The target is the chaperone NapD from Simiduia.

Target sequence: MATSRIEPAHHIASLVIQFKAEHRTALHHFIDNFTGAEIGVEENSKMVILITSESQQTIVDFIDQVQLRTGVLSANLVYHFSEAETSTQGAQHETA

Starting nanobody, numbered sequentially along the chain: DVQLVESGGGSVQAGGSLRLSCAASGKTSSLAAAGWFRQAPGKEREGVAAGRTSDGKTYYADSVKGRFTVSLDNAENTVYLQMNSLKPEDTALYYCAAEKLEIKNHLVDDPYRYWGQGTQVTVSS

Folding the sequences together gives this model.
């Protein structure tokens, strides 16, 4: 229940996605549709996705979308880093 | 979350016009993209027109450029599709769709999470 009162400007997260091999191409195309997502290392029907966003909710929404796709067996958040905006951008607390 | 309701579909003679509306409700301030897709019987669903909410840029399928105009009304949380010079090949079920995450190709349906139920457009010759 601990929610930050400072709205971080930058979120960096990594997911590990396990998937059925026959759905690999469709999953790659799906992930490639999103500006803030990059596919990293991939081996044995597992891939690591790097997500960058201005909002924690965006990361949660991405995980939810991936988990619902045909052929995705699991999508697990394995790293999450957040950083408050600089003083120049620090007043972005009014966004979602 | 986000709920989308289309209206404005109907039957029209070729050369006519229709205006579709898509009312969005829920957490709409987080939307990054909204637009229109269509599916004719026996065909795959295709992107028609879409807008990016961050800067208002619009995107159109080649088949509708110059005839259709998409517009976003943030004050009314509504997406419109003005369809002019309608042709029989425009006959389809038209869907409103929206997405919270920034996407690269606004006319591809795969990344869109939120969908309306569709409104039928029928253009007779």
């Amino acid at each position: 229940m601990a929610t930050s009162r400072i709205e971080p400007a930058h979120h960096i997260a990594s997911l590990v996605i396990q998937f059925k091999a026959e759905h690999r191409t469709a999953l790659h195309h799906f992930i490639d549709n999103f500006t803030g997502a990059e596919i990293g290392v991939e081996e044995n029907s597992k891939m690591v996705i790097l997500i960058t966003s201005e909002s924690q909710q965006t990361i949660v929404d991405f995980i939810d979308q991936v988990q619902l796709r045909t052929g995705v067996l699991s999508a697990n958040l394995v790293y999450h880093f957040s950083e408050a905006e600089t003083s120049t951008q620090g007043a972005q607390h009014e966004t979602a | 979350d986000v709920q989308l309701v289309e209206s404005g579909g109907g039957s029209v003679q070729a050369g006519g016009s229709l205006r579709l509306s898509c009312a969005a409700s829920g957490k709409t301030s987080s939307l990054a993209a909204a637009g229109w897709f269509r599916q004719a019987p026996g065909k795959e669903r295709e992107g028609v027109a879409a807008g990016r909410t961050s800067d208002g840029k619009t995107y159109y399928a080649d088949s509708v450029k110059g005839r259709f105009t998409v517009s976003l009304d943030n004050a009314e949380n509504t997406v419109y599709l003005q369809m002019n010079s309608l042709k029989p090949e425009d006959t389809a079920l038209y869907y409103c769709a929206a997405e919270k995450l920034e996407i690269k190709n606004h006319l591809v349906d795969d990344p869109y999470r939120y969908w309306g139920q569709g409104t039928q457009v029928t253009v007779s010759s």

All structures and binding effects described here come from computation, not measurement.

Can you tell me whether predicted binding gets worse or better when the starting design, the initial reference, takes the substitution K104L?

Result: Much worse, most likely. Lys104, in the binder's CDR3 loop, lies against target Asp32, Asn33, Phe34 and Thr35. It hydrogen-bonds to the Asp32 backbone, and its own backbone pairs with that of Asn33. The leucine mutant cannot be placed reliably on the target, which suggests that this site needs lysine's reach or its polar tip.

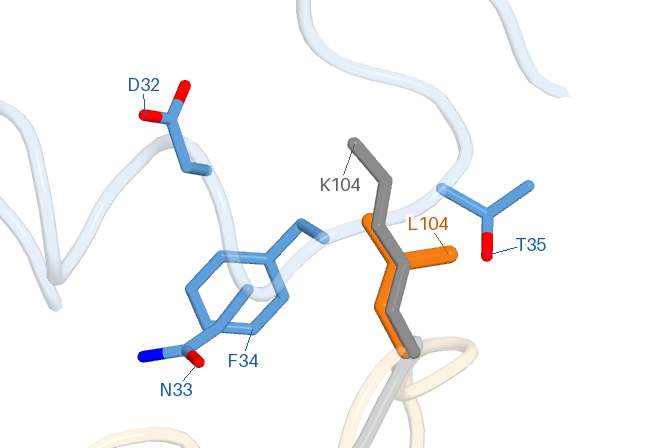
K104L laid onto the reference pose beside target Asp32 to Thr35, with the old side chain gray, the new one orange and target residues blue. Throughout, dashed lines are the polar contacts of just the one model drawn; the description keeps to bonds found in a majority of the models.

Do K104L, Y112F and R113Y together bring about stronger predicted binding than that of the reference?

Result: No, modelled binding weakens greatly, and the mutant finds no dependable pose. In the reference, binder Tyr112 has no lasting target contact, while Arg113 rests on target Gln65. Since K104L is damaging by itself, little can be learned about the other two substitutions, except that they fail to rescue it.

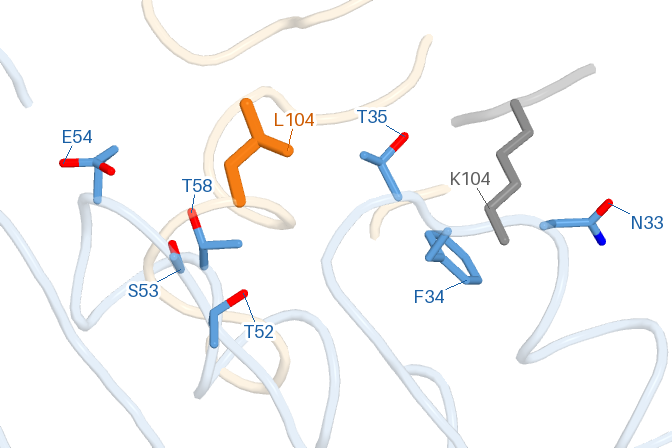
K104L laid onto the reference pose, with target Asn33, Phe34, Thr35 and Thr58 among the residues drawn.

True or false: P111Y is predicted to strengthen binding to the target.

Result: False; computed binding gets much weaker. Binder Pro111 sits against target Asn33 and Phe34, with a backbone hydrogen bond to Gln65. Tyrosine instead meets Phe30 and Asn33. Binder Lys104 also loses Phe34, although it and Asn105 gain backbone hydrogen bonds to Asn33. Proline's compact, rigid ring probably holds the loop against Phe34 in a way that a bulky side chain cannot.

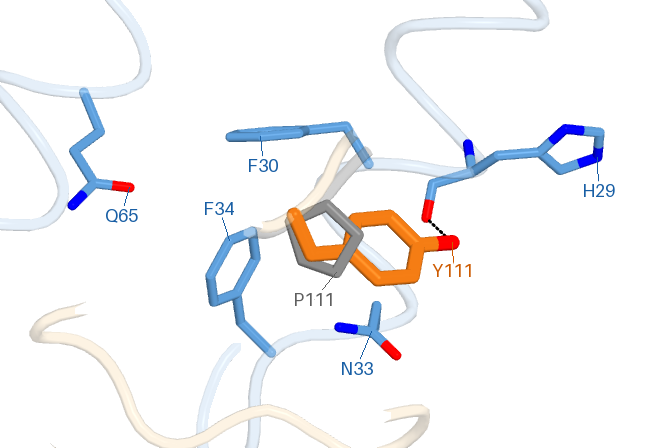
P111Y with target His29, Phe30, Asn33, Phe34 and Gln65.

Is binding expected to get worse or better with the mutant combining E99V, E102D and R113P?

Result: Much worse, most likely, and its placement is uncertain. Valine cannot make the side-chain hydrogen bond that binder Glu99 forms with target Gln65. Proline removes the Arg113 side chain lying on that same glutamine and constrains the backbone. Binder Glu102 binds target Thr35 backbone to backbone, which aspartate could in principle preserve. No single substitution can be blamed.

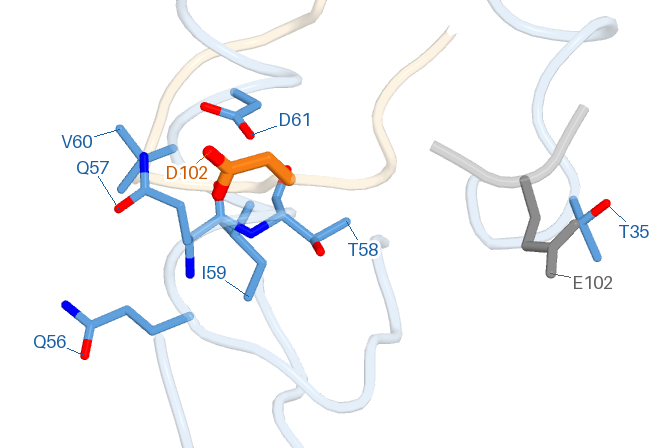
E102D laid onto the reference pose, with target Thr35 and Gln56 to Asp61.

Does the combination of L101I, I103L and D110S give stronger modelled binding than the reference?

Result: No, predicted binding weakens. Binder Leu101 nestles against target Phe34, Thr58 and Phe62; isoleucine keeps both aromatic rings but trades Thr58 for Asp61. At binder position 103, leucine touches Phe34 just as isoleucine does. Binder Asp110 lies on target Phe30 and forms a salt bridge with Arg69, whereas serine only grazes these and His29 and Asn33. The lost charge pair is a plausible cause, but it is not isolated here.

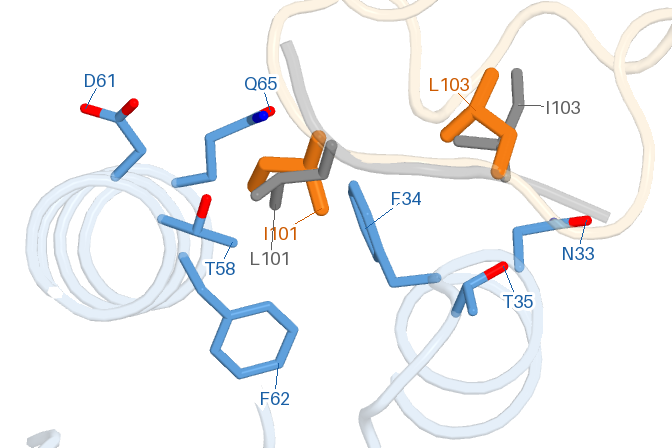
L101I and I103L with target residues including Phe34, Thr58, Asp61 and Phe62.

True or false: P111R strengthens computed binding to the target.

Result: False; binding is predicted to get much weaker. The binder loses the proline ring that lies on target Asn33 and Phe34, and no reliable complex emerges. Arginine and tyrosine differ in chemistry yet both do poorly, pointing to a need for proline's small size or its restraint on the backbone.

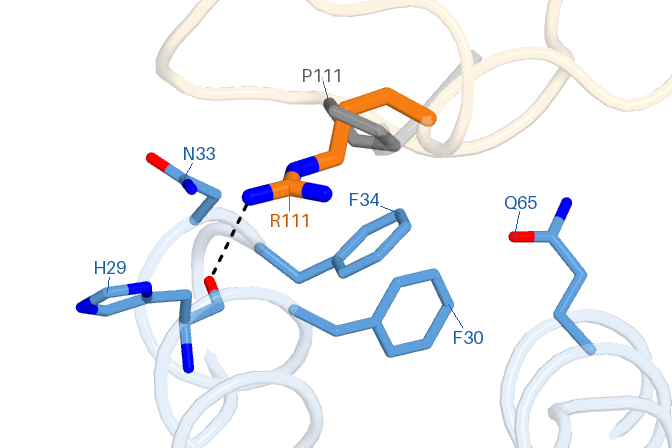
P111R with target His29, Phe30, Asn33, Phe34 and Gln65.

Can you tell me whether predicted binding gets worse or better with L101Y, I103D and K104Y together?

Result: Much worse, most likely, with no trustworthy binding arrangement. Binder Leu101, Ile103 and Lys104 all touch target Phe34 in the reference. The mutant puts two large rings and a negative charge around that hydrophobic side chain. Crowding, the cost of burying a charge and the loss of lysine could each contribute.

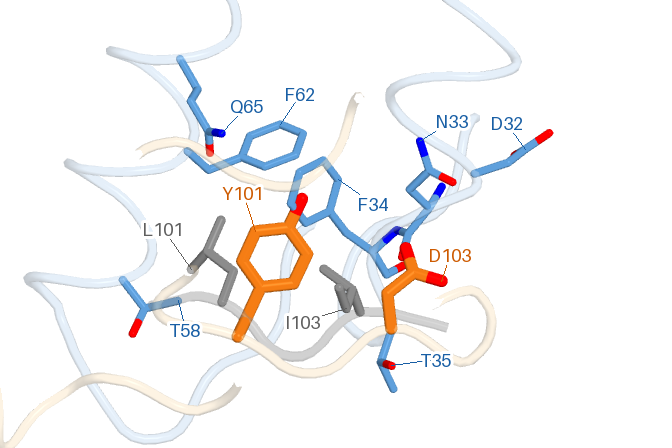
L101Y and I103D laid onto the reference pose, with target residues including Phe34, Thr58 and Phe62.

Does K104T bring about stronger predicted binding than that of the reference?

Result: No, modelled binding weakens greatly. Binder Thr104 hydrogen-bonds to the backbone of target Asp32 and Asn33, keeps the backbone pairing with Asn33, and still touches Asn33 and Thr35. However, it lacks lysine's packing against Asp32 and Phe34. Hydrogen bonding alone thus seems insufficient. Taken with the leucine mutant, this suggests that lysine's long chain and charged end work together.

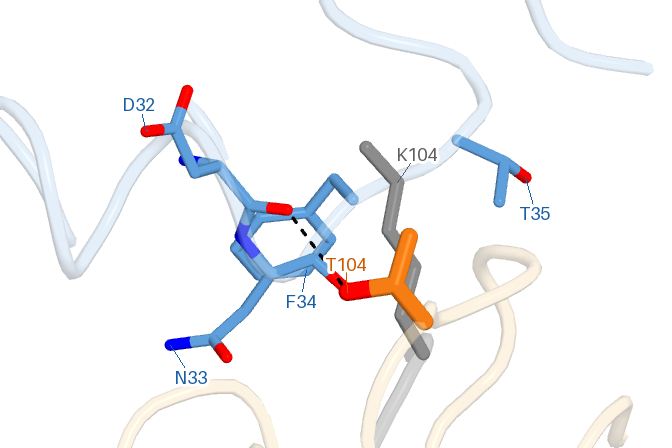
K104T with target Asp32, Asn33, Phe34 and Thr35.

True or false: D110H is expected to strengthen binding to the target.

Result: False; predicted binding gets weaker. Histidine keeps the contact of binder Asp110 with target Phe30 and adds Asn33, but gives up the salt bridge to Arg69. Binder Lys104 and Asn105 gain backbone hydrogen bonds to Asn33, while Pro111 moves off it. As with the serine mutant, the missing negative charge opposite Arg69 is a likely explanation.

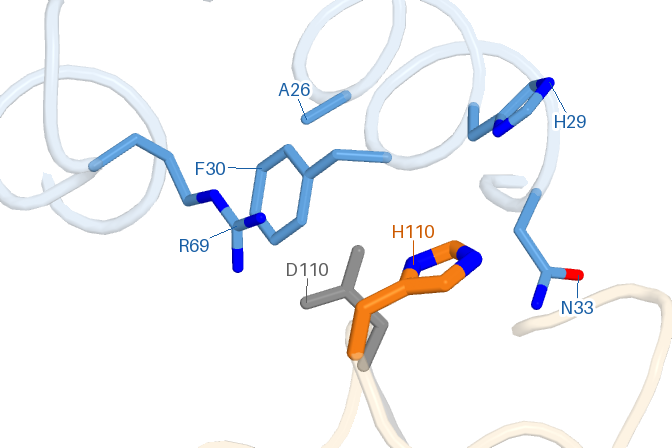
D110H with target residues including Phe30, Asn33 and Arg69.

Is binding expected to get worse or better with the I103N mutant?

Result: Much worse, most likely. Binder Ile103 has just one steady partner, target Phe34, yet with asparagine the complex has no dependable pose. A polar amide is presumably a poor cover for an aromatic ring that otherwise meets hydrocarbon. A residue with few contacts can still matter greatly.

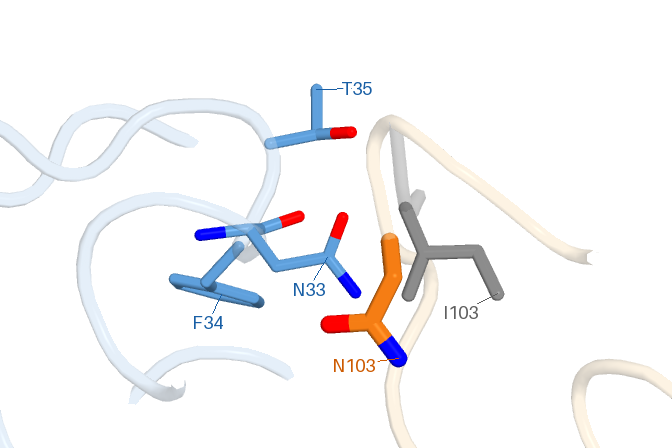
I103N with target Asn33, Phe34 and Thr35.

Does E99D bring about stronger predicted binding than that of the reference?

Result: Yes, stronger binding is predicted. Binder Asp99 keeps the hydrogen bond to target Gln65 with a side chain one carbon shorter. Contacts also appear elsewhere: binder Lys100 meets target Asp61, Leu101 meets Gln65, and Arg113 meets Leu68. The shorter link may let the loop settle closer to the target helix carrying these residues. This mutant becomes the reference.

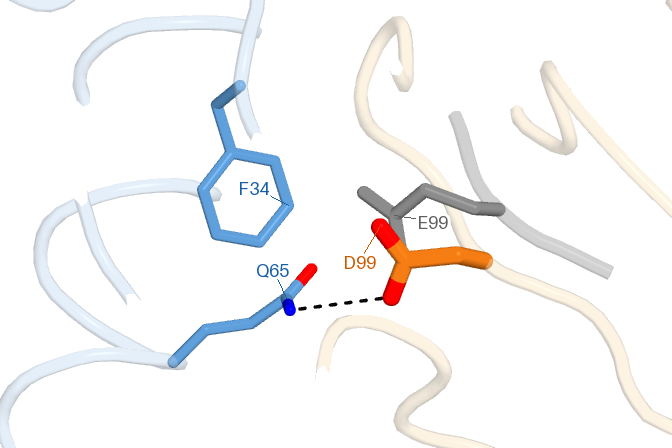
E99D with target Phe34 and Gln65.

True or false: D110R is predicted to strengthen binding to the target.

Result: False; computed binding gets much weaker, and the mutant cannot be positioned with confidence. The salt bridge from binder Asp110 to target Arg69 is replaced by a pairing of like charges. Repulsion, perhaps with added bulk, would explain why arginine appears more damaging than the largely neutral histidine.

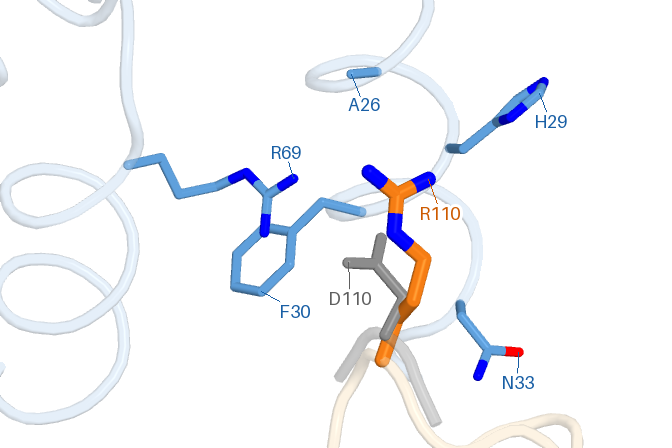
D110R with target residues including Phe30, Asn33 and Arg69.

Can you tell me whether predicted binding gets worse or better with the H106P mutant?

Result: Better, most likely. Neither histidine nor proline at binder position 106 touches the target consistently, so direct contacts do not explain the gain. Nearby, binder Glu102 begins to lie against target Thr35. Proline may stiffen CDR3 in a shape suited to binding. H106P joins E99D in the reference.

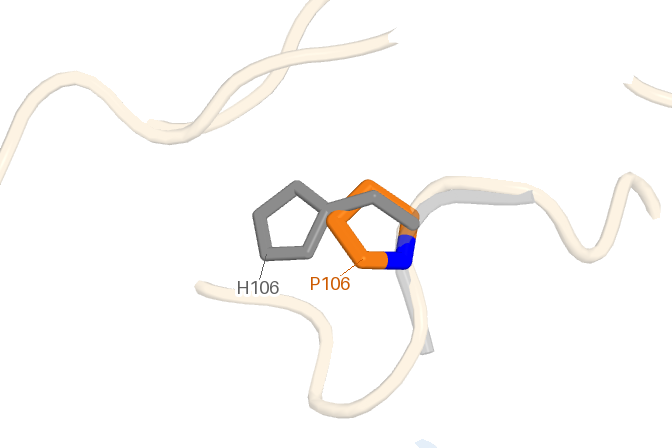
H106P, with no target residue near enough to be drawn.

Do D99N, K100R and E102D together give stronger modelled binding than the reference?

Result: Yes, stronger binding is predicted. Binder Asn99 retains the hydrogen bond to target Gln65, so that bond needs no charge. Arg100 touches target Asp61, as lysine does, and adds a salt bridge. Asp102 keeps the backbone pairing and packing with target Thr35 and adds another hydrogen bond to it. Binder Pro111 loses its backbone bond to Gln65, which is apparently dispensable. The new polar contacts may account for the gain, but credit cannot be divided among the substitutions. All three enter the reference.

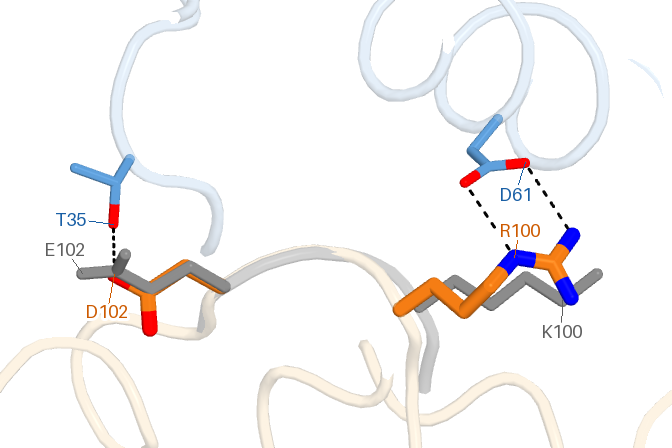
E102D and K100R with target Thr35 and Asp61.

True or false: N99L, K104V and P111T together strengthen predicted binding to the target.

Result: False; modelled binding gets much weaker, with no reliable pose. The binder gives up the Asn99 hydrogen bond to target Gln65, the reach of Lys104 toward target Asp32, and the Pro111 ring against target Asn33 and Phe34. The loss agrees with earlier mutants at positions 104 and 111, though its cause cannot be singled out.

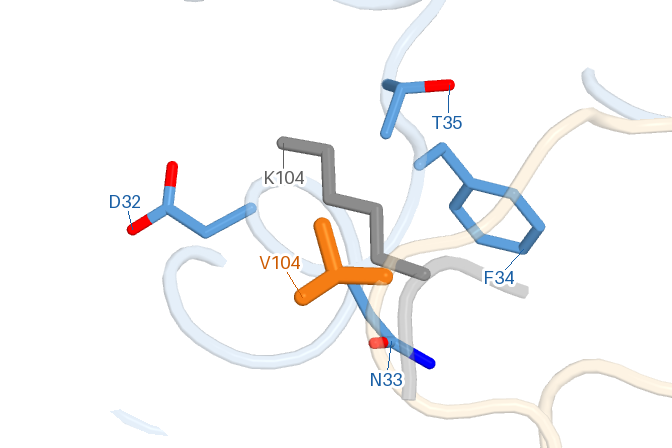
K104V with target Asp32, Asn33, Phe34 and Thr35.

Is binding expected to get worse or better with the V108P mutant?

Result: Worse, most likely. Binder Val108 only brushes target Asn33, and proline makes no lasting contact. Binder Pro111 loses Asn33, while Lys104 and Asn105 gain backbone hydrogen bonds to it. The same rearrangement accompanies D110H, so these extra bonds may reflect a less favorable loop shape. The effect of a proline evidently depends on where it sits.

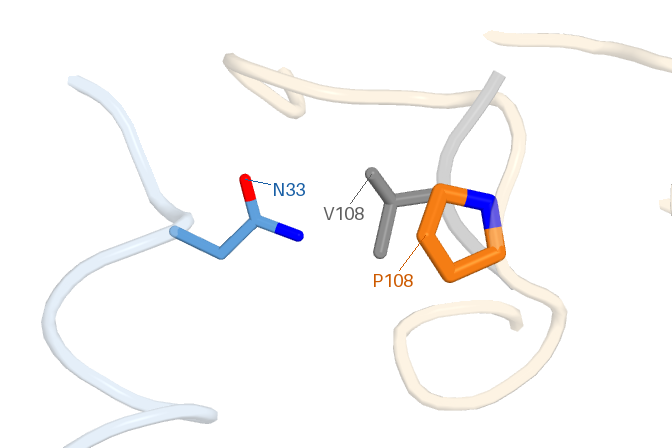
V108P with target Asn33.

Does N99G bring about stronger predicted binding than that of the reference?

Result: No, computed binding weakens greatly. Glycine loses the hydrogen bond from binder Asn99 to target Gln65, and the binder shifts. Its Leu101 leaves target Thr58, Asp61 and Gln65. New contacts from Arg100 to target Gln57 and Thr58, and a backbone bond from Asp102 to target Thr35, do not compensate. The bond to Gln65 probably anchors the loop, although glycine's flexibility may also matter.

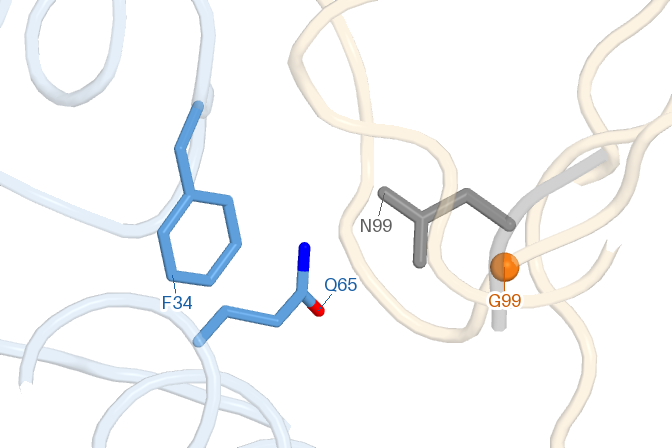
N99G with target Phe34 and Gln65.

The best design overall carries E99N, K100R, E102D and H106P relative to the start. It is predicted to bind far better than the starting nanobody, with a confidently modelled interface.

Final sequence: DVQLVESGGGSVQAGGSLRLSCAASGKTSSLAAAGWFRQAPGKEREGVAAGRTSDGKTYYADSVKGRFTVSLDNAENTVYLQMNSLKPEDTALYYCAANRLDIKNPLVDDPYRYWGQGTQVTVSS

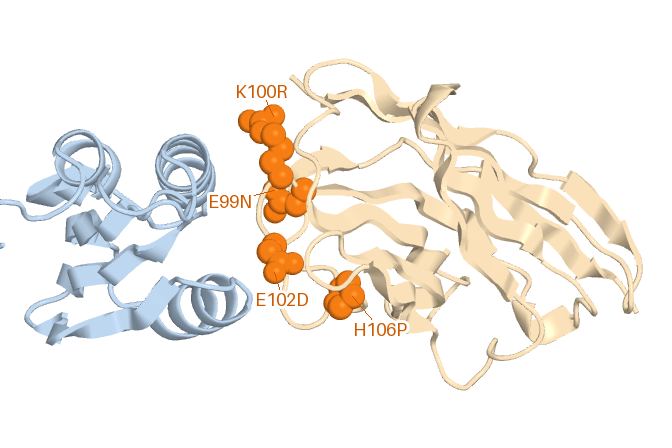
The whole final complex, with the target pale blue, the binder pale orange and side chains that differ from the start as orange spheres.

For this target, the predictions favor a CDR3 that gathers hydrocarbon around target Phe34 and secures it with polar contacts. Binder Leu101 spans target Phe34, Phe62 and neighboring helix residues, position 103 wants a hydrophobic side chain such as isoleucine, and position 111 favors compact proline. Position 104 favors lysine, running along target Asn33 to Thr35 and bonding to the Asp32 backbone.

Around this core, the predictions favor a short hydrogen-bonding side chain, asparagine or aspartate, at binder position 99 for target Gln65, and aspartate at 110 for target Arg69. Binder Arg100 opposite target Asp61 and Asp102 beside target Thr35 are supported only as a set with Asn99. Binder Arg113 covers target Gln65 and Leu68 but is never tested alone. Proline is favored at binder position 106, away from the target.

In the binder, the predictions argue against glycine at 99, a polar residue at 103, replacing Lys104, proline at 108, removing or reversing the charge at 110, and bulky side chains at 111.